# Designing a minibinder for a Parabacteroides AraC family regulator

The target is an AraC family transcriptional regulator from Parabacteroides.

Target sequence: MSIRYAKSRLSEEEMERNCEKIQSFLRYSDDYKNPNLCIWDISRATGITPAAISQSLNRFLKQNFFDVVNSRRLEEVKRILLSDNTSSFTIESVASDCGFRSRSTFYTAFNKLEGTSPAKWLKVALKTNKANKQIPPGG

Starting binder sequence: SEEKERIIALLEQMAENLMLAYMELRKIDTGESGNVALNSALHKKYIAEAKSLAKELGIDTSDLDSDDEESIQLAWMKIVEMIDEVRQ

This is the structural model for those sequences.
Amino acid sequence: MSIRYAKSRLSEEEMERNCEKIQSFLRYSDDYKNPNLCIWDISRATGITPAAISQSLNRFLKQNFFDVVNSRRLEEVKRILLSDNTSSFTIESVASDCGFRSRSTFYTAFNKLEGTSPAKWLKVALKTNKANKQIPPGG
Amino acid sequence: SEEKERIIALLEQMAENLMLAYMELRKIDTGESGNVALNSALHKKYIAEAKSLAKELGIDTSDLDSDDEESIQLAWMKIVEMIDEVRQ
């Protein structure tokens, strides 16, 4: 029996519930925008121990803490970049506002998720979004 | 089993020192420190203790950037994974 982490072996169901609670926290709060957000902050907010957070994300989602937080940040970056008010900001300023500390970290995370650069992705996404807005009135 | 328990205890001590190092560094970086010299000394102490434990365990820390909060947190996460693996 372990001394400090005696209850670290989690059931699949417990890991799933932990992951859902963590993702819900990230979805419904702005804390992901803090570039300093750490696993111990999530532990305080969710009541899940830091070890259980790390274990649940790794074993159930196959992602580490940084992957999960960056995925949420990228979701918001993409939403803002596709908004109607894109002329007032740069890709880098949006990424910074969403919690990315550096251009390098942002570009690495974006390429990992999308398989292409933010600029290329945006060009295609805007073209698709513009085509959808040409749907006839009433529909 | 006794060797497994000893390995787990050392890993837990390493994780504790990494967490403490992280907390001290964060106080400096966020400007929440009332005594930067003390926080810096404690950070260095906890990193040194974590590296000593790593050496005893045969764990390579050459990629640990002790001045980078995210690097320390990543190292901590890897140690927690090792604890889980040893228990299996």
């Amino acid at each position: 029996m372990s001394i400090r982490y005696a209850k670290s072996r989690l059931s699949e169901e417990e890991m799933e519930r932990n992951c859902e609670k963590i993702q819900s926290f990230l979805r419904y709060s702005d804390d992901y925008k803090n570039p300093n957000l750490c696993i111990w902050d999530i532990s305080r907010a969710t009541g899940i121990t830091p070890a259980a957070i790390s274990q649940s994300l790794n074993r159930f989602l196959k992602q580490n803490f940084f992957d999960v937080v960056n995925s949420r940040r990228l979701e918001e970056v993409k939403r803002i970049l596709l908004s109607d008010n894109t002329s007032s900001f740069t890709i880098e300023s949006v990424a910074s506002d969403c919690g990315f500390r550096s251009r390098s970290t942002f570009y690495t995370a974006f390429n990992k998720l999308e398989g292409t650069s933010p600029a290329k992705w945006l060009k295609v996404a805007l073209k698709t979004n513009k085509a959808n807005k040409q749907i006839p009135p009433g529909g | 089993s006794e060797e497994k328990e000893r390995i787990i205890a050392l890993l837990e001590q390493m994780a504790e020192n990494l967490m403490l190092a992280y907390m001290e560094l964060r106080k400096i970086d966020t400007g929440e420190s009332g005594n930067v010299a003390l926080n810096s000394a404690l950070h260095k102490k906890y990193i040194a203790e974590a590296k000593s434990l790593a050496k005893e365990l045969g764990i390579d820390t050459s990629d640990l950037d002790s001045d980078d909060e995210e690097s320390i947190q990543l190292a901590w996460m890897k140690i927690v994974e090792m604890i889980d693996e040893v228990r299996q």

Every structure and every effect on binding described here comes from computation, not experiment.

## Design 1

Binder Q73 lies against target C38, I39, W40, F65 and F66 and hydrogen-bonds to I39's backbone, while binder M77 touches F66. Is mutating Q to F at position 73 and M to W at position 77 expected to enhance or reduce affinity?

Prediction: Reduce it greatly, so the starting binder remains the current lead. The model cannot place the variant reliably. Phenylalanine cannot make glutamine's side-chain hydrogen bond, and two large rings may crowd this patch.

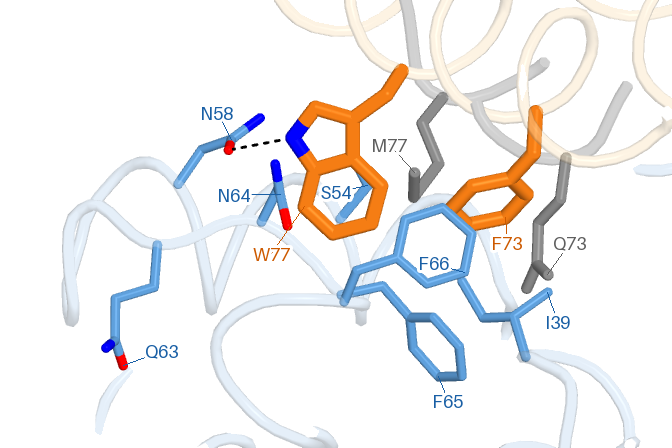
Q to F at position 73 and M to W at position 77 near target I39, F65 and F66, with old side chains gray, new ones orange and target residues blue. Dashes in these pictures mark polar contacts in a single prediction; the description keeps to bonds found in a majority of the models.

## Design 2

Binder T30 grazes target N36, and binder E70 rests on target F66. Are T to Y at position 30 and E to I at position 70 predicted to improve on the current lead?

Prediction: No, they are a step backward. The tyrosine hydrogen-bonds to target N34 and N36, and the isoleucine still meets F66. These contacts do not explain the decline.

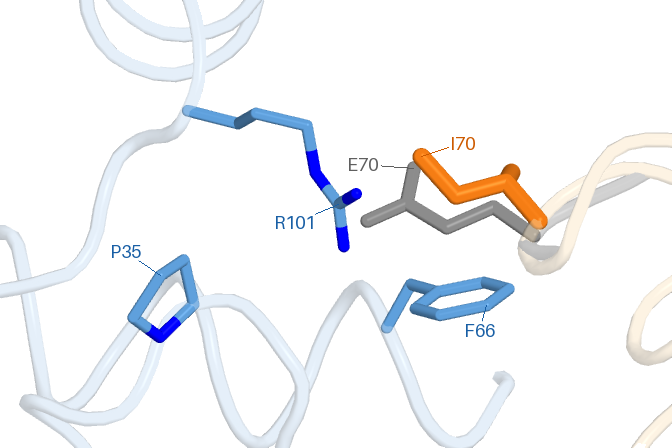
E to I at position 70, with target P35, F66 and R101.

## Design 3

Binder E70 touches target F66, and binder R87 hydrogen-bonds to target Y5's backbone. If I introduce E to L at position 70 and R to K at position 87, does binding go down?

Prediction: Yes, it drops sharply. The leucine contacts target F66 and R101, but the lysine only brushes Y5, K7 and S8, and binder E12 leaves Y5. A looser hold on the target's N-terminal loop may be responsible.

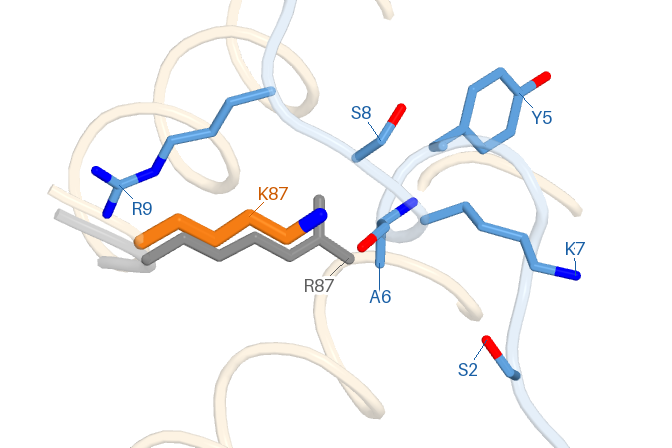
R to K at position 87, with target Y5, K7 and S8.

## Design 4

Binder E12 sits against target Y5, and binder D84 forms a salt bridge with target R59. Should E to K at position 12 with D to N at position 84 raise or lower predicted affinity?

Prediction: Lower it. The lysine keeps the Y5 contact, while the neutral asparagine meets target Q55 and R59 pairs with binder E81 instead. Removing two acids may suit this basic surface poorly.

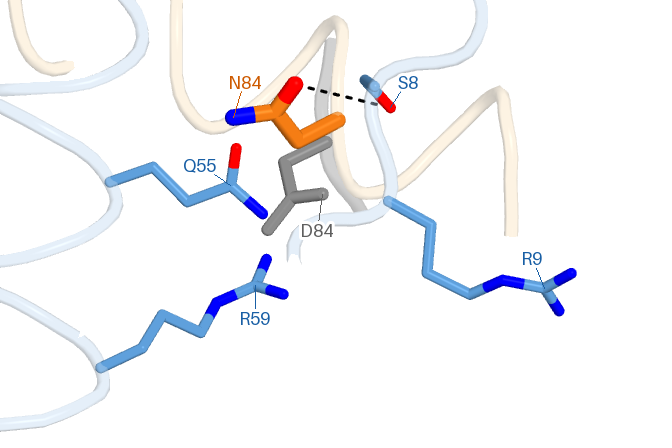
D to N at position 84, with target Q55 and R59.

## Design 5

On the binder's first helix, E12 contacts target Y5 and M19 contacts target W40. Would E to Y at position 12 and M to W at position 19 be a predicted improvement on the current lead?

Prediction: No, a long step backward. No dependable binding arrangement emerges. Either ring could be too bulky, even beside an aromatic partner.

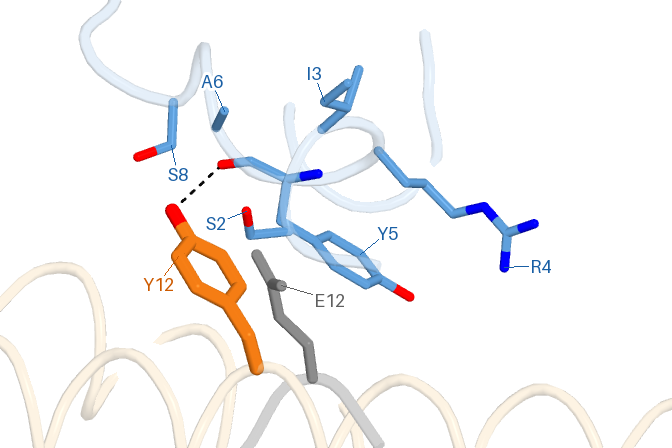
E to Y at position 12, with target R4, Y5 and A6.

## Design 6

Binder E12 touches target Y5, while binder E16 has no lasting partner on the target. If I make E to P at position 12 and E to L at position 16, does binding fall?

Prediction: Yes, steeply, and the binder's placement becomes uncertain. Proline lacks the backbone NH that a helix needs for hydrogen bonding, so it may distort the first helix.

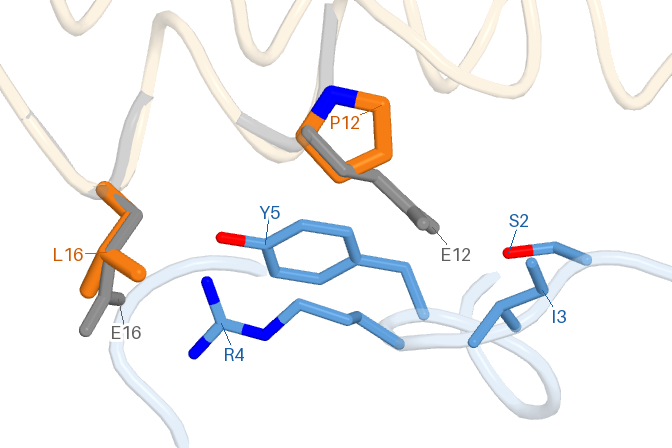
E to P at position 12 and E to L at position 16, overlaid on the earlier design's pose beside target S2, I3, R4 and Y5.

## Design 7

Binder E16 makes no consistent target contact, and binder L74 just reaches target F66. Are E to K at position 16 and L to M at position 74 expected to strengthen or weaken binding?

Prediction: Neither, and the current lead stays. The lysine finds no regular partner either. The flexible methionine settles onto F66, apparently adding little.

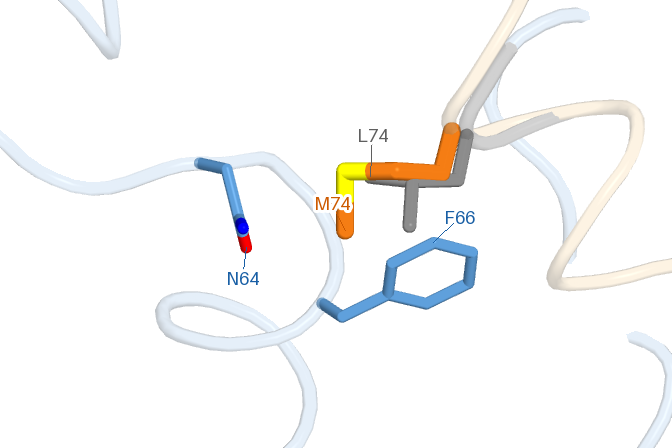
L to M at position 74, with target N64 and F66.

## Design 8

Binder M19 and Y22 both lie against target W40, and Y22 also touches target C38. Is the variant with M to L at position 19 and Y to E at position 22 predicted to beat the current lead?

Prediction: No, it falls far behind, with no trustworthy model of the complex. Glutamate removes a ring from C38 and W40, and branched leucine may fit less well than an unbranched chain.

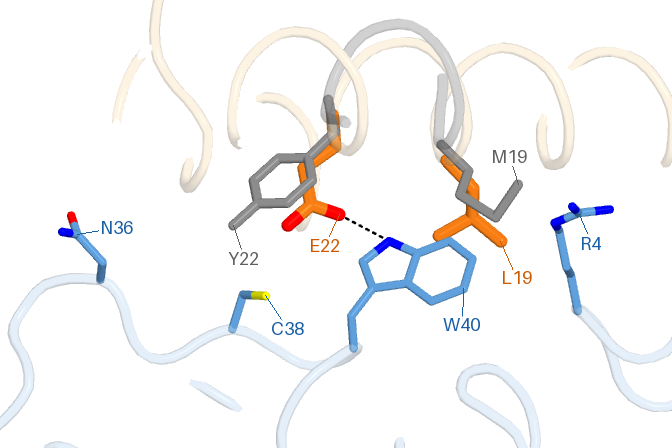
M to L at position 19 and Y to E at position 22, with target C38 and W40.

## Design 9

Binder Y22 covers target C38 and W40, and binder R87 bonds to target Y5's backbone. With Y to H at position 22 and R to Q at position 87, does binding go down?

Prediction: No, it goes up, and both mutations enter the current lead. Histidine keeps both contacts, and glutamine touches target A6 and hydrogen-bonds to its backbone. Binder E16 gains a hydrogen bond to target S2, while binder M23 leaves W40. A smaller ring may fit better, or a neutral amide may suit the basic loop.

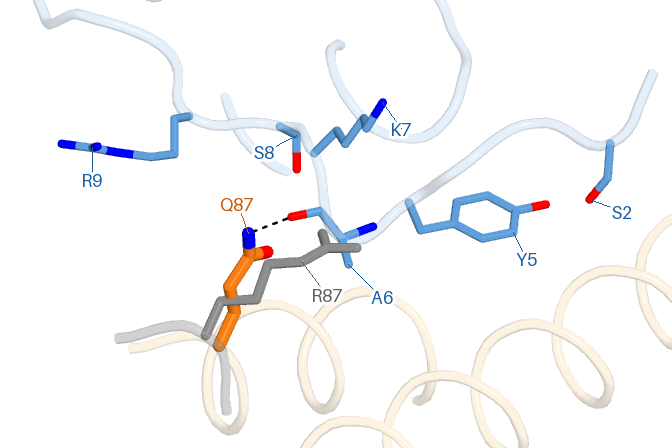
R to Q at position 87, with target Y5, A6 and K7.

## Design 10

Binder E16 now hydrogen-bonds to target S2, and binder Q87 to target A6's backbone. Are E to Y at position 16 and Q to W at position 87 expected to enhance or reduce affinity?

Prediction: Reduce it. The tyrosine rests on target M1 and the tryptophan on target A6 and K7. Both hydrogen bonds vanish, and the new packing seems a poor substitute.

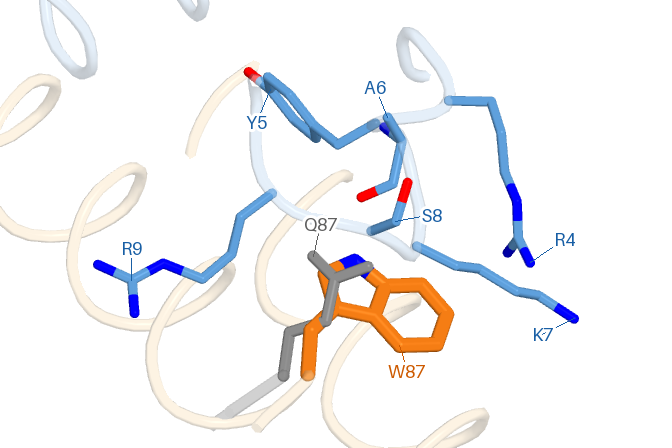
Q to W at position 87, with target A6 and K7.

## Design 11

Binder E12 touches target Y5 and hydrogen-bonds to the backbone at Y5 and A6. Binder R26 bonds to target N36's backbone and pairs with D41, though it lies near positively charged R44. Do E to R at position 12 and R to E at position 26 make a predicted improvement?

Prediction: No, a major setback. R12 has no stable target contact, and binder E16 loses target S2. Binder E26 sits near target D41, probably turning attraction into repulsion.

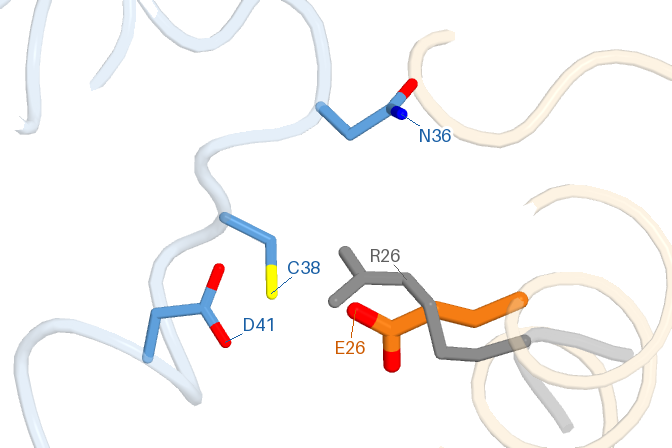
R to E at position 26, with target N36, C38 and D41.

## Design 12

Binder E16 bonds to target S2, and binder D84 pairs with target R59. If I introduce E to R at position 16 and D to M at position 84, does binding weaken?

Prediction: Yes, it drops. The arginine contacts target I3 and the methionine target Q55, while binder R26 loses its bond to target N36. As in design 4, losing the acid at 84 may contribute.

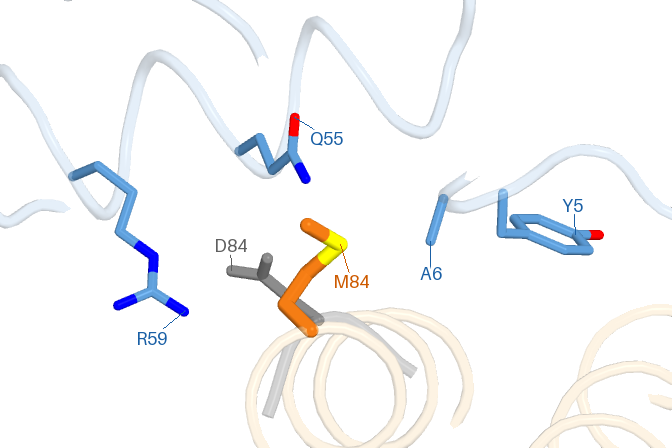
D to M at position 84, with target Q55 and R59.

## Design 13

Binder A15 nestles against target Y5, and binder M19 against target W40. Should A to F at position 15 with M to L at position 19 raise or lower expected affinity?

Prediction: Lower it greatly, leaving the docking unresolved. There may be no room for a ring at 15. Leucine at 19 also appears in design 8, but is never tested alone.

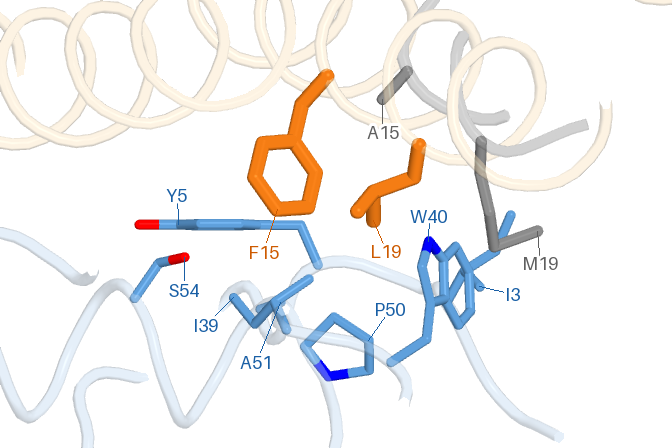
A to F at position 15 and M to L at position 19, with target Y5 and W40.

## Design 14

Binder R26 engages target N36 and D41, and binder D84 engages target R59. Are R to F at position 26 and D to S at position 84 predicted to improve on the current lead?

Prediction: No, they are much worse, and the model finds no convincing fit. Neither replacement can form a salt bridge, so the binder probably loses two anchors at once.

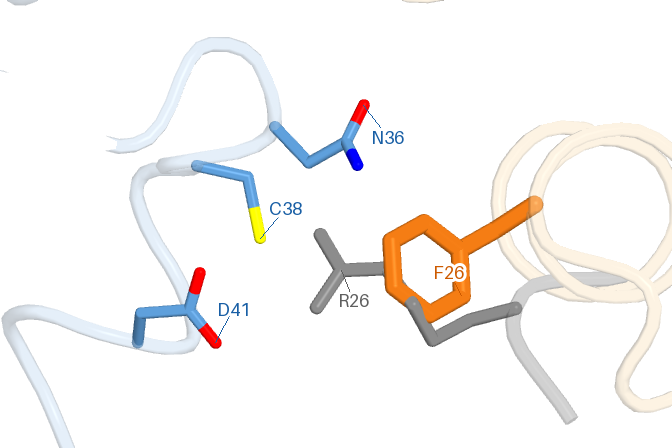
R to F at position 26, with target N36, C38 and D41.

## Design 15

Binder M19 rests on target W40, while binder E81 has no persistent contact in the current lead. If I make M to E at position 19 and E to N at position 81, does binding go down?

Prediction: No, it rises, and both mutations join the current lead. Glutamate still lies against W40, hydrogen-bonds to it and forms a salt bridge with target R4. Asparagine hydrogen-bonds to target S54 and touches N58. Binder R26, M77 and V80 gain contacts, while binder E16 loses target S2 and binder Q73 loses target F65. The new polar pairings plausibly explain the gain, though their shares are unknown.

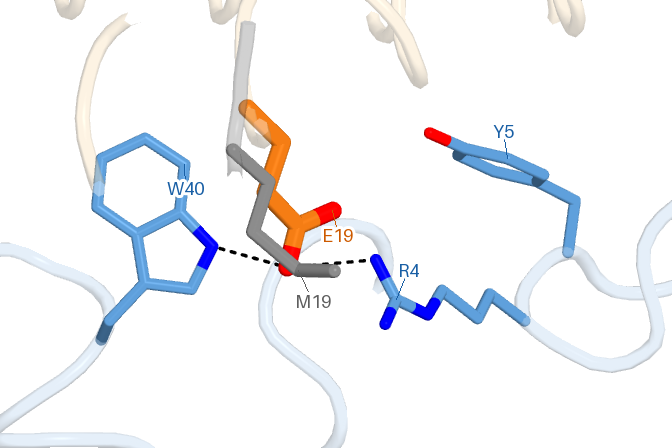
M to E at position 19, with target R4, Y5 and W40.

## Design 16

Binder E19 links target R4 and W40, and binder W76 spans target I39, W40, P50, A51 and S54. Are E to D at position 19 and W to M at position 76 expected to enhance or reduce affinity?

Prediction: Reduce it severely. Aspartate keeps glutamate's contacts, but methionine only skims target Y5 and I39, and binder H22 and Q73 both leave W40. Losing the broad tryptophan ring is the likelier cause.

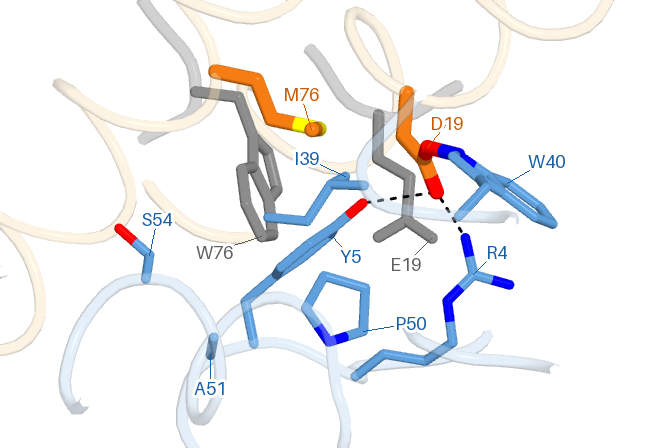
E to D at position 19 and W to M at position 76, with target R4, I39, W40 and P50.

## Design 17

Binder Q73 bonds to target I39's backbone amid C38, W40 and F66, and binder L74 touches F66. Would Q to F at position 73 and L to F at position 74 be a predicted improvement?

Prediction: No, a large step backward, without a reliable bound structure. The echo of design 1 suggests that position 73 needs its slim, hydrogen-bonding amide.

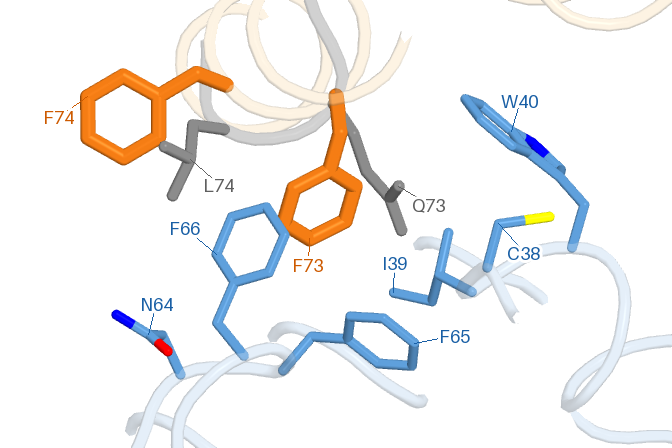
Q to F at position 73 and L to F at position 74, with target I39, W40 and F66.

## Design 18

Binder E16's backbone hydrogen-bonds to target Y5, and binder R26 engages target N36, C38 and D41. With E to R at position 16 and R to Y at position 26, does binding fall?

Prediction: Yes, it drops. R16 touches target S2, and Y26 hardly reaches N36 and D41. Binder E19 and W76 gain contacts with Y5, but E19 loses target R4. The two missing salt bridges probably outweigh those gains.

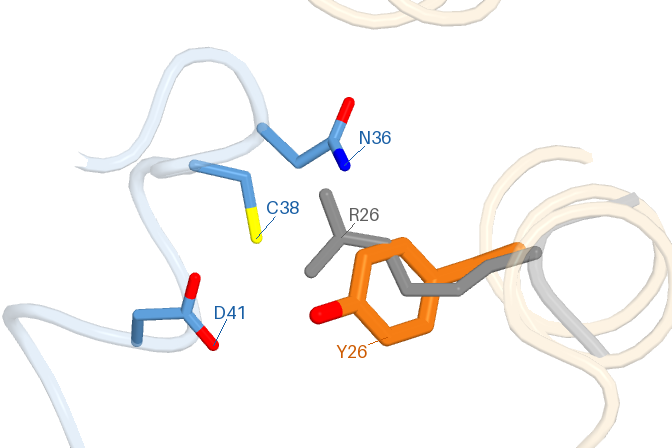
R to Y at position 26, with target N36, C38 and D41.

## Design 19

Binder E70 touches target F66 and pairs with R101, while binder I83 brushes target Y5 and Q55. Are E to Q at position 70 and I to L at position 83 expected to strengthen or weaken binding?

Prediction: Neither, so the current lead stays. Glutamine contacts F66 and R101 without a salt bridge, and leucine rests on Y5. That bridge may matter little, or the added packing may offset its loss.

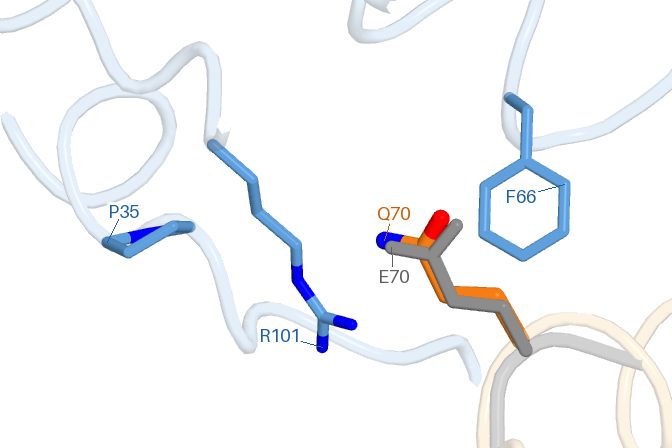
E to Q at position 70, with target P35, F66 and R101.

## The best design and what the target wants

Design 15 is the best overall, with a confidently modelled interface and far better predicted binding than the start. It carries M to E at position 19, Y to H at position 22, E to N at position 81 and R to Q at position 87.

Final binder sequence: SEEKERIIALLEQMAENLELAHMELRKIDTGESGNVALNSALHKKYIAEAKSLAKELGIDTSDLDSDDEESIQLAWMKIVNMIDEVQQ

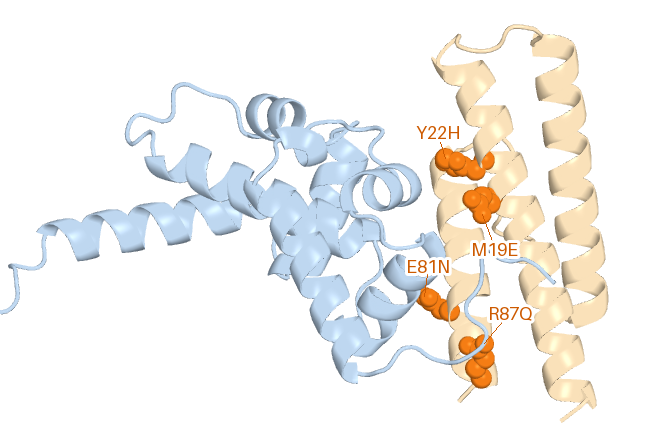
The final complex, with the target pale blue, the binder pale orange and side chains that differ from the start as orange spheres.

Mutations always come in pairs here, so single-position preferences are inferences. At the center, the predictions favor covering target I39, W40 and F66 with a broad tryptophan at binder position 76, a hydrogen-bonding glutamine at 73, methionine at 77 and a compact ring at 22.

Around that patch, they favor complementary charges on the binder: an acid at 19 for target R4, arginine at 26 for target D41, and aspartate at 84 for target R9 and R59. Neutral amides suit binder position 81, by target S54, and 87, by target A6. Binder E12 and small A15 are worth keeping beside target Y5.

Conservative changes at binder positions 70, 74 and 83 appear tolerated. The predictions disfavor new aromatic bulk at 12, 15, 19 and 73, proline within the first helix, shrinking W76, and giving up the charges at 26 and 84.